Designing a minibinder for the flagellar motor switch protein FliN

The binder covers a surface of FliN made of helices, strands and loops, where aliphatic and aromatic side chains lie among polar and charged ones.

The target sequence is: MSDEAIEDIHDAHGLLNSYEDILDITVDFVSELGTTNMSVSELLKLEVGSVIDLEKPAGESVELYINKRIFGKGEVMVYEKNLAIRINEILDSKTVLQYFKKEI

The starting design, a helical minibinder of 83 residues, is: SEEVEEIIEEAAELIAELAEELKKAKTPEEAYDTLIFWFIVISFHIRRKGKGLSDEEVERLKRLAAPGMLELYHAAVEALRRQ

Modelled complex:
Amino acid sequence: MSDEAIEDIHDAHGLLNSYEDILDITVDFVSELGTTNMSVSELLKLEVGSVIDLEKPAGESVELYINKRIFGKGEVMVYEKNLAIRINEILDSKTVLQYFKKEI
Amino acid sequence: SEEVEEIIEEAAELIAELAEELKKAKTPEEAYDTLIFWFIVISFHIRRKGKGLSDEEVERLKRLAAPGMLELYHAAVEALRRQ
């Protein structure tokens, strides 16, 4: 390893040595409005103006993810002219474990 | 107190689950993501179960959980880098 590069070698996630280090980490928060499947032939028929049904009933809560892992549920809303999420539920630890162990 | 002792025991069980999830990590980056996610899960567990406690005591419990979690994370990364 080179000497000058070493003081700059923190992996993309930095060094984690303490509780305080963990608190300073930035995570990705993502909400998923809905999902659907379609064939390639169906996809190739899409144009500007096409409507895709996401198969999520209006008013149903959407899933919230932290770094691509399920975190909770919320509802889509508008806040100061932007899309926003109001958190309805933060999943408890046992529910989170069930999401990861579902196909035992 | 019984409430605090129960929260500590539950957190220890969740830390044991972290250890199992870290075994599934195939890269240091996956281990890092696993640690961060489980710290968040455990932190919310402590806050939910500690609603009758002061904010200061809840923070203390979260702080107490971190060393064991970090130790598991460091061991997992070390094992991955030796291969």

All structures and binding effects here are computed estimates that only experiments could confirm. Each variant is made from, and compared with, the parent, meaning the best design so far. Residues belong to the binder unless marked as FliN's.

1. Gain, loss or no change from Y32W with R63K? Prediction: essentially no change, so the parent stays. On helix 2, W32 keeps tyrosine's contacts with FliN's H13 and L16 and also reaches its I25. On helix 3, K63 preserves the salt bridge to FliN's E20. Keeping a ring and a positive charge apparently suffices.

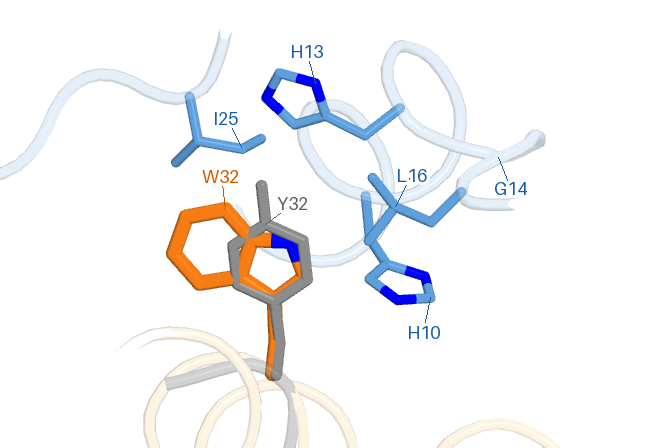
Y32W beside FliN's H13, L16 and I25, with the old side chain gray, the new one orange and target residues blue. Each close-up shows one of several predicted models, with close polar atoms joined by dashes; the text counts only contacts that most of the models share.

2. Do I40A and R48F damage binding? Prediction: they do; binding suffers. On helix 2, I40 rests against FliN's F71, whereas the small alanine only grazes its I66. R48 donates a hydrogen bond to FliN's I90 backbone, which a phenylalanine ring cannot do, and F48 finds no lasting partner. Either edit could be responsible.

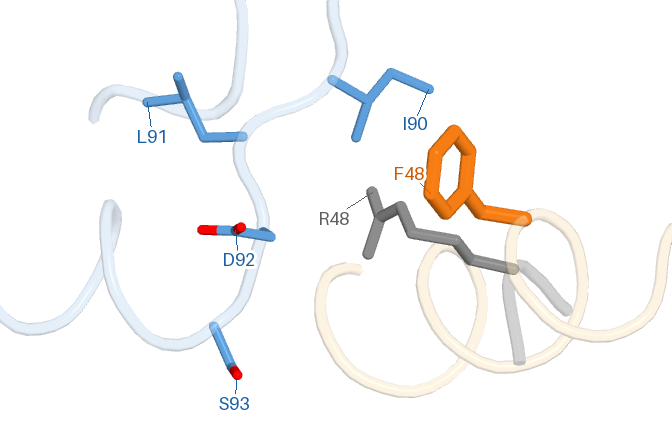
R48F near FliN's I90, L91, D92 and S93.

3. Does the L14H, F44W variant retain, exceed or fall short of the parent's binding? Prediction: it falls short. H14, on helix 1, adds a hydrogen bond to FliN's S93. W44, on helix 2, touches FliN's I66 as well as its F71 and I90. However, I40 loses FliN's F71, so the larger ring may disturb nearby packing.

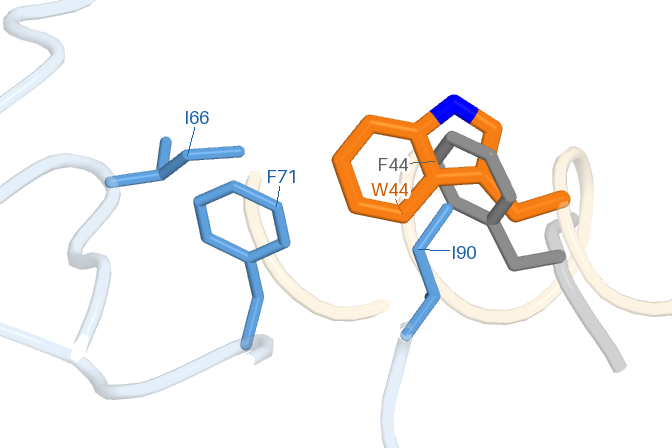
F44W among FliN's I66, F71 and I90.

4. Do K62F and R63I affect binding? Prediction: they seem to; binding weakens. Both helix 3 positions still lie against FliN's Y19, but uncharged isoleucine cannot keep the salt bridge to its E20. E59 also loses its hydrogen bond to FliN's Y19. Extra hydrophobic surface appears a poor substitute for these polar links.

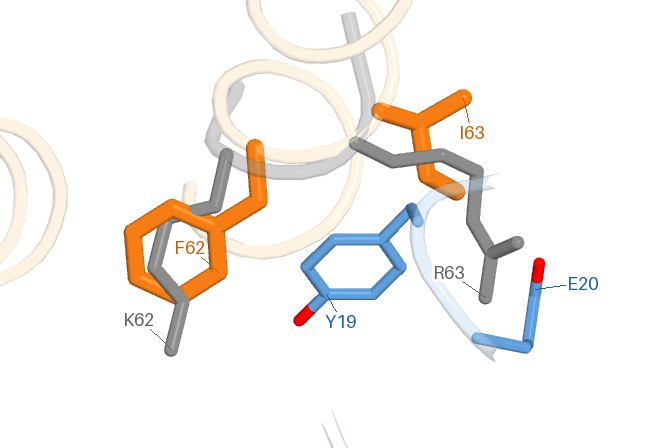
K62F and R63I beside FliN's Y19 and E20.

5. Gain, loss or no change from E17Q with I36T? Prediction: a gain, and this variant becomes the parent. On helix 1, Q17 gives up the salt bridge to FliN's K101 but touches its F100 alongside L97. On helix 2, the smaller, more polar T36 still meets FliN's I25. A new hydrogen bond from the D33 backbone to FliN's R69 may help, though neither edit can be credited alone.

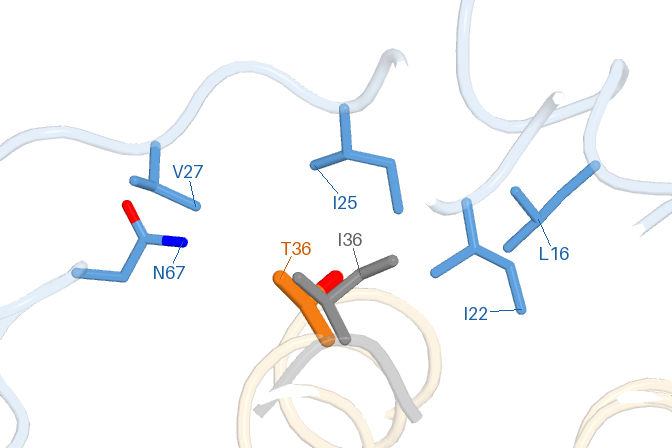
I36T near FliN's I22, I25, V27 and N67.

6. Do L35M and T36S harm binding? Prediction: they don't; binding is about level, and the parent is kept. On helix 2, L35 merely brushes FliN's L16, while methionine settles against its I22. Serine maintains the contact with FliN's I25. Packing gained elsewhere may be offset by losses, including the D33 hydrogen bond.

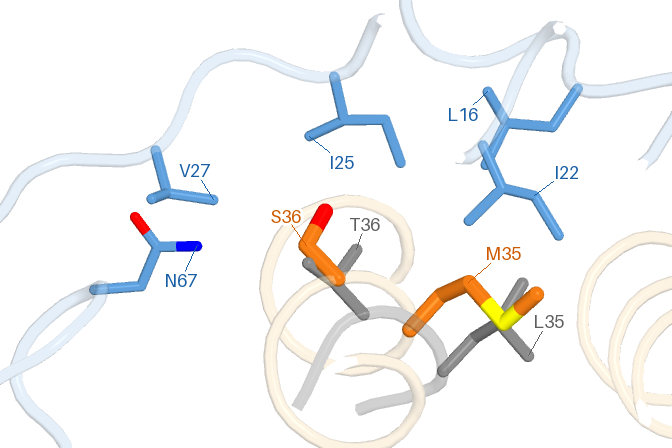
L35M and T36S near FliN's L16, I22 and I25.

7. Does E13D with F44W match, beat or trail the parent? Prediction: it trails. On helix 1, E13 touches FliN's L97 and pairs with its K101, while the shorter aspartate holds neither. W44 again adds FliN's I66 to its contacts. Lost reach, excess bulk or both could explain the result.

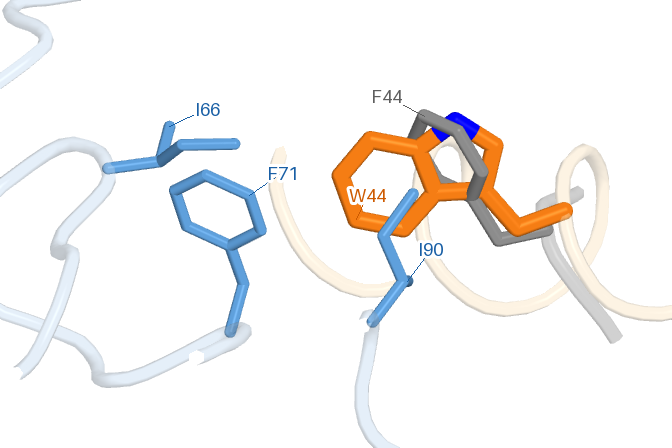
F44W with FliN's I66, F71 and I90.

8. Do Q17D and R48E alter binding? Prediction: they seem to; binding improves, and both edits are carried forward. D17 trades packing against FliN's L97 and F100 for a salt bridge to its K101. E48 loses arginine's contacts, while F37 and V41 gain contact with FliN's L97. The charge pair and new packing plausibly outweigh the lost contacts.

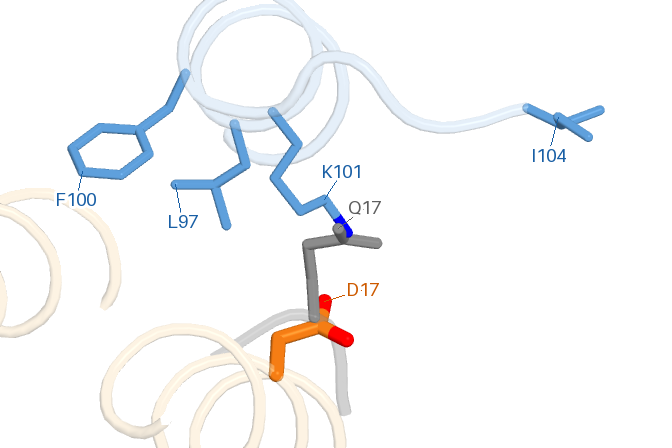
Q17D beside FliN's L97, F100 and K101.

9. Gain, loss or no change from Y32W with F44E? Prediction: a large loss. W32 keeps all of tyrosine's partners, but E44 loses FliN's F71 and sets a negative charge against its nonpolar I90. Since Y32W is tolerated in variant 1, F44E is the likelier cause.

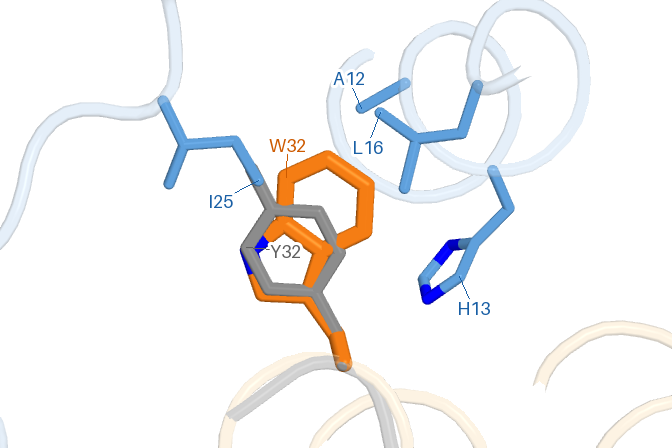
Y32W near FliN's H13, L16 and I25, with the old binder laid onto the new pose.

10. Do R63I and L70S damage binding? Prediction: they do, severely. L70, on helix 3, nestles among FliN's L16, S18 and I22, whereas the small, polar serine scarcely reaches that S18. I63 again forfeits the salt bridge. The drop exceeds that of variant 4, which shares R63I, suggesting that leucine's hydrophobic bulk matters.

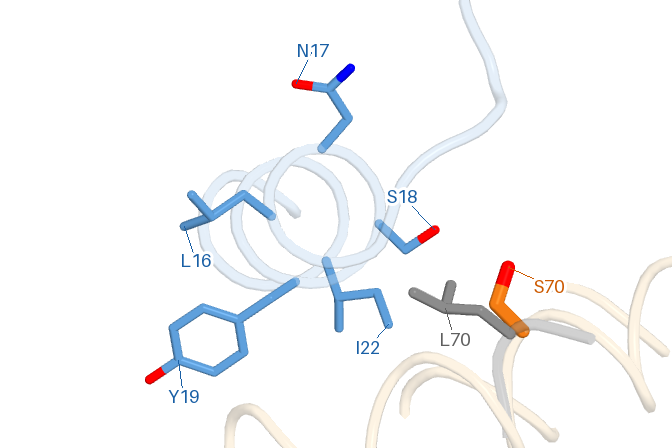
L70S among FliN's L16, S18, Y19 and I22.

11. Does the E29F, F44Q variant retain, exceed or fall short of the parent's binding? Prediction: it falls short. On helix 2, F29 loses glutamate's contact with FliN's H13, and Q44 only skims FliN's F71, I90 and L91. Even an uncharged polar side chain seems ill suited to this oily patch, although E29F may share the blame.

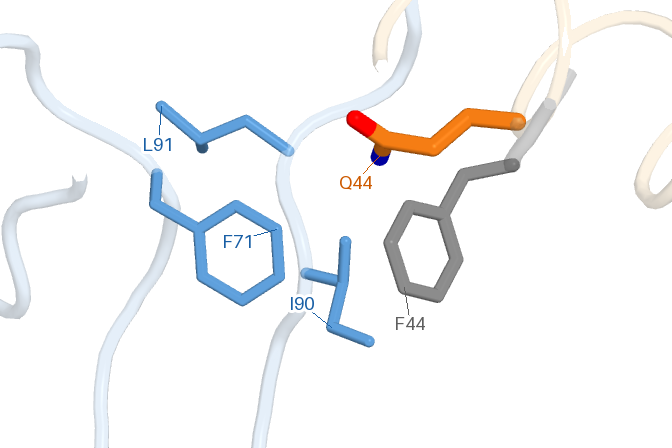
F44Q beside FliN's F71, I90 and L91.

12. Do K23R and F44E affect binding? Prediction: apparently so; binding weakens. Position 23, on helix 1, makes no persistent target contact with either side chain. That points to E44, which again loses FliN's F71. The contacts don't explain why the loss is smaller than in variant 9.

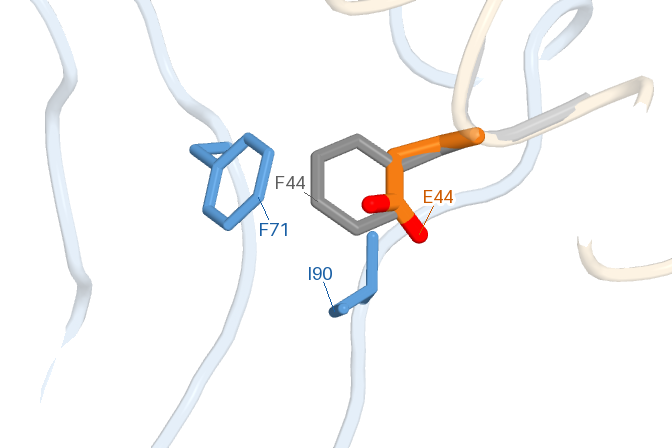
F44E beside FliN's F71 and I90.

13. Gain, loss or no change from Y32R with K51R? Prediction: a loss. Loop position 51 has no regular FliN partner before or after. R32 keeps FliN's L16 and hydrogen-bonds to its G14 backbone, but lets go of its H13 and I25. A broad ring probably covers this stretch better than a flexible, charged chain.

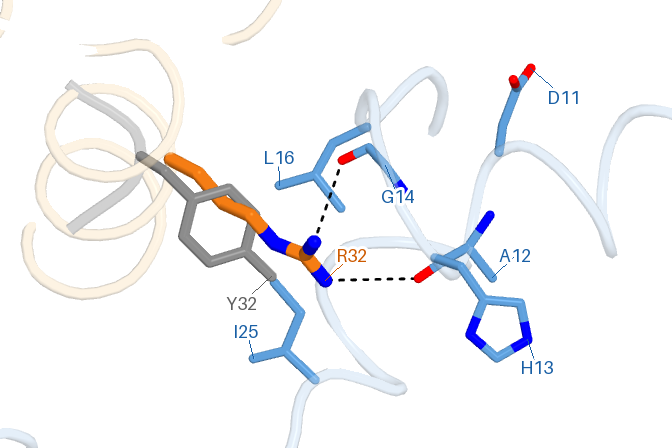
Y32R near FliN's H13, G14, L16 and I25.

14. Do V41I and K62M impair binding? Prediction: they do. M62 lies against FliN's Y19, as lysine does. On helix 2, V41 sits against FliN's S93 and L97, but isoleucine leaves both and only brushes its F71 and L91. The D17 salt bridge also disappears, hinting that the extra bulk shifts the fit.

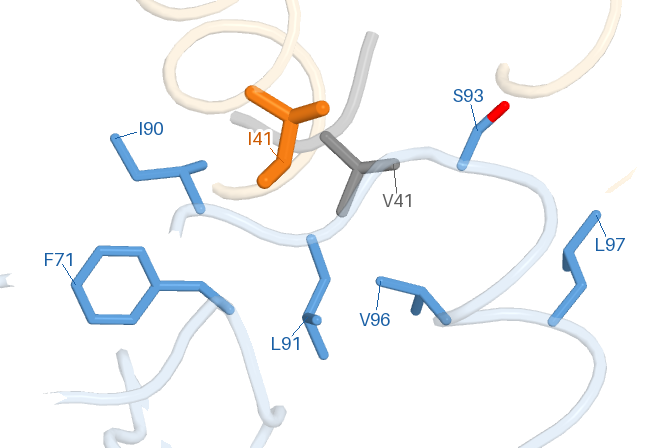
V41I among FliN's F71, L91, S93 and L97.

15. Does Y32R with W38Q match, beat or trail the parent? Prediction: it trails. R32 again keeps only FliN's L16 among tyrosine's partners. On helix 2, W38 covers FliN's L97 and F100, whereas glutamine holds neither, and neighboring F37 loses both too. Removing either ring could be costly.

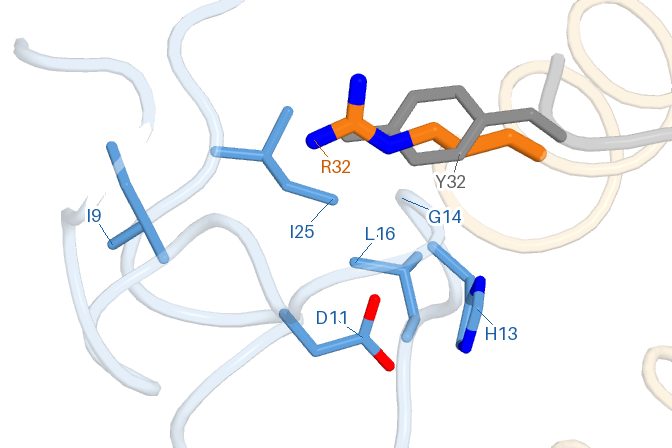
Y32R with FliN's H13, G14, L16 and I25.

16. Do L35F and W38Y change binding? Prediction: they seem to; binding improves, making this the new parent. F35 keeps leucine's contact with FliN's L16 and extends to its I22. Y38 preserves the aromatic packing against FliN's L97 and F100, and E21 gains contact with FliN's K101. Broader hydrophobic coverage may help, but the two edits' contributions cannot be separated.

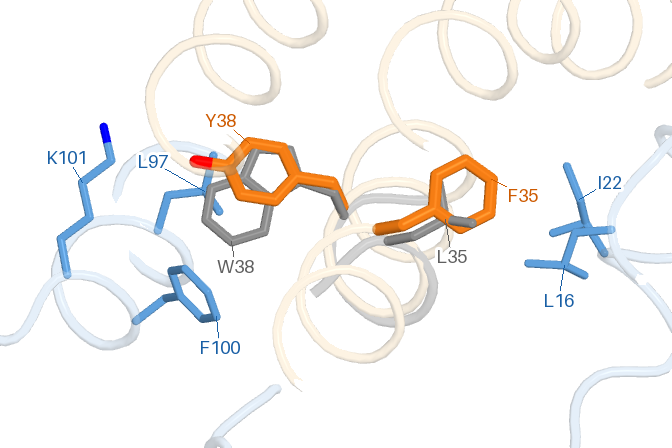
L35F and W38Y near FliN's L16, I22, L97, F100 and K101.

The best design is variant 16, which is predicted to bind far better than the start and differs from it by E17D, L35F, I36T, W38Y and R48E.

Its sequence is: SEEVEEIIEEAAELIADLAEELKKAKTPEEAYDTFTFYFIVISFHIREKGKGLSDEEVERLKRLAAPGMLELYHAAVEALRRQ

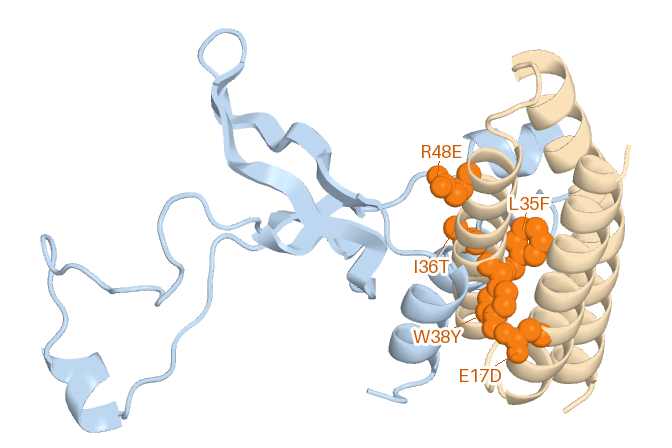
The final complex, with FliN pale blue, the binder pale orange and the side chains that differ from the start as orange spheres.

The predictions favor a binder whose second helix presents a largely aromatic face. That means a ring at 32 for FliN's L16 and I25, F35 and F39 around FliN's I22, F37 and Y38 against FliN's L97 and F100, and phenylalanine at 44 beside FliN's I90. Between the rings, they favor compact threonine or serine at 36, isoleucine at 40 and valine at 41.

On the flanking helices, they favor leucine at 70 and complementary charges: aspartate at 17 for FliN's K101, and arginine or lysine at 63 for FliN's E20.

Because every edit comes paired with another, these preferences are inferences. The most consistent warnings are against a polar residue or tryptophan at 44, arginine at 32 and isoleucine at 63. With less evidence, the predictions also discourage shrinking 40 or 70, enlarging 41, shortening E13 or removing the ring at 38.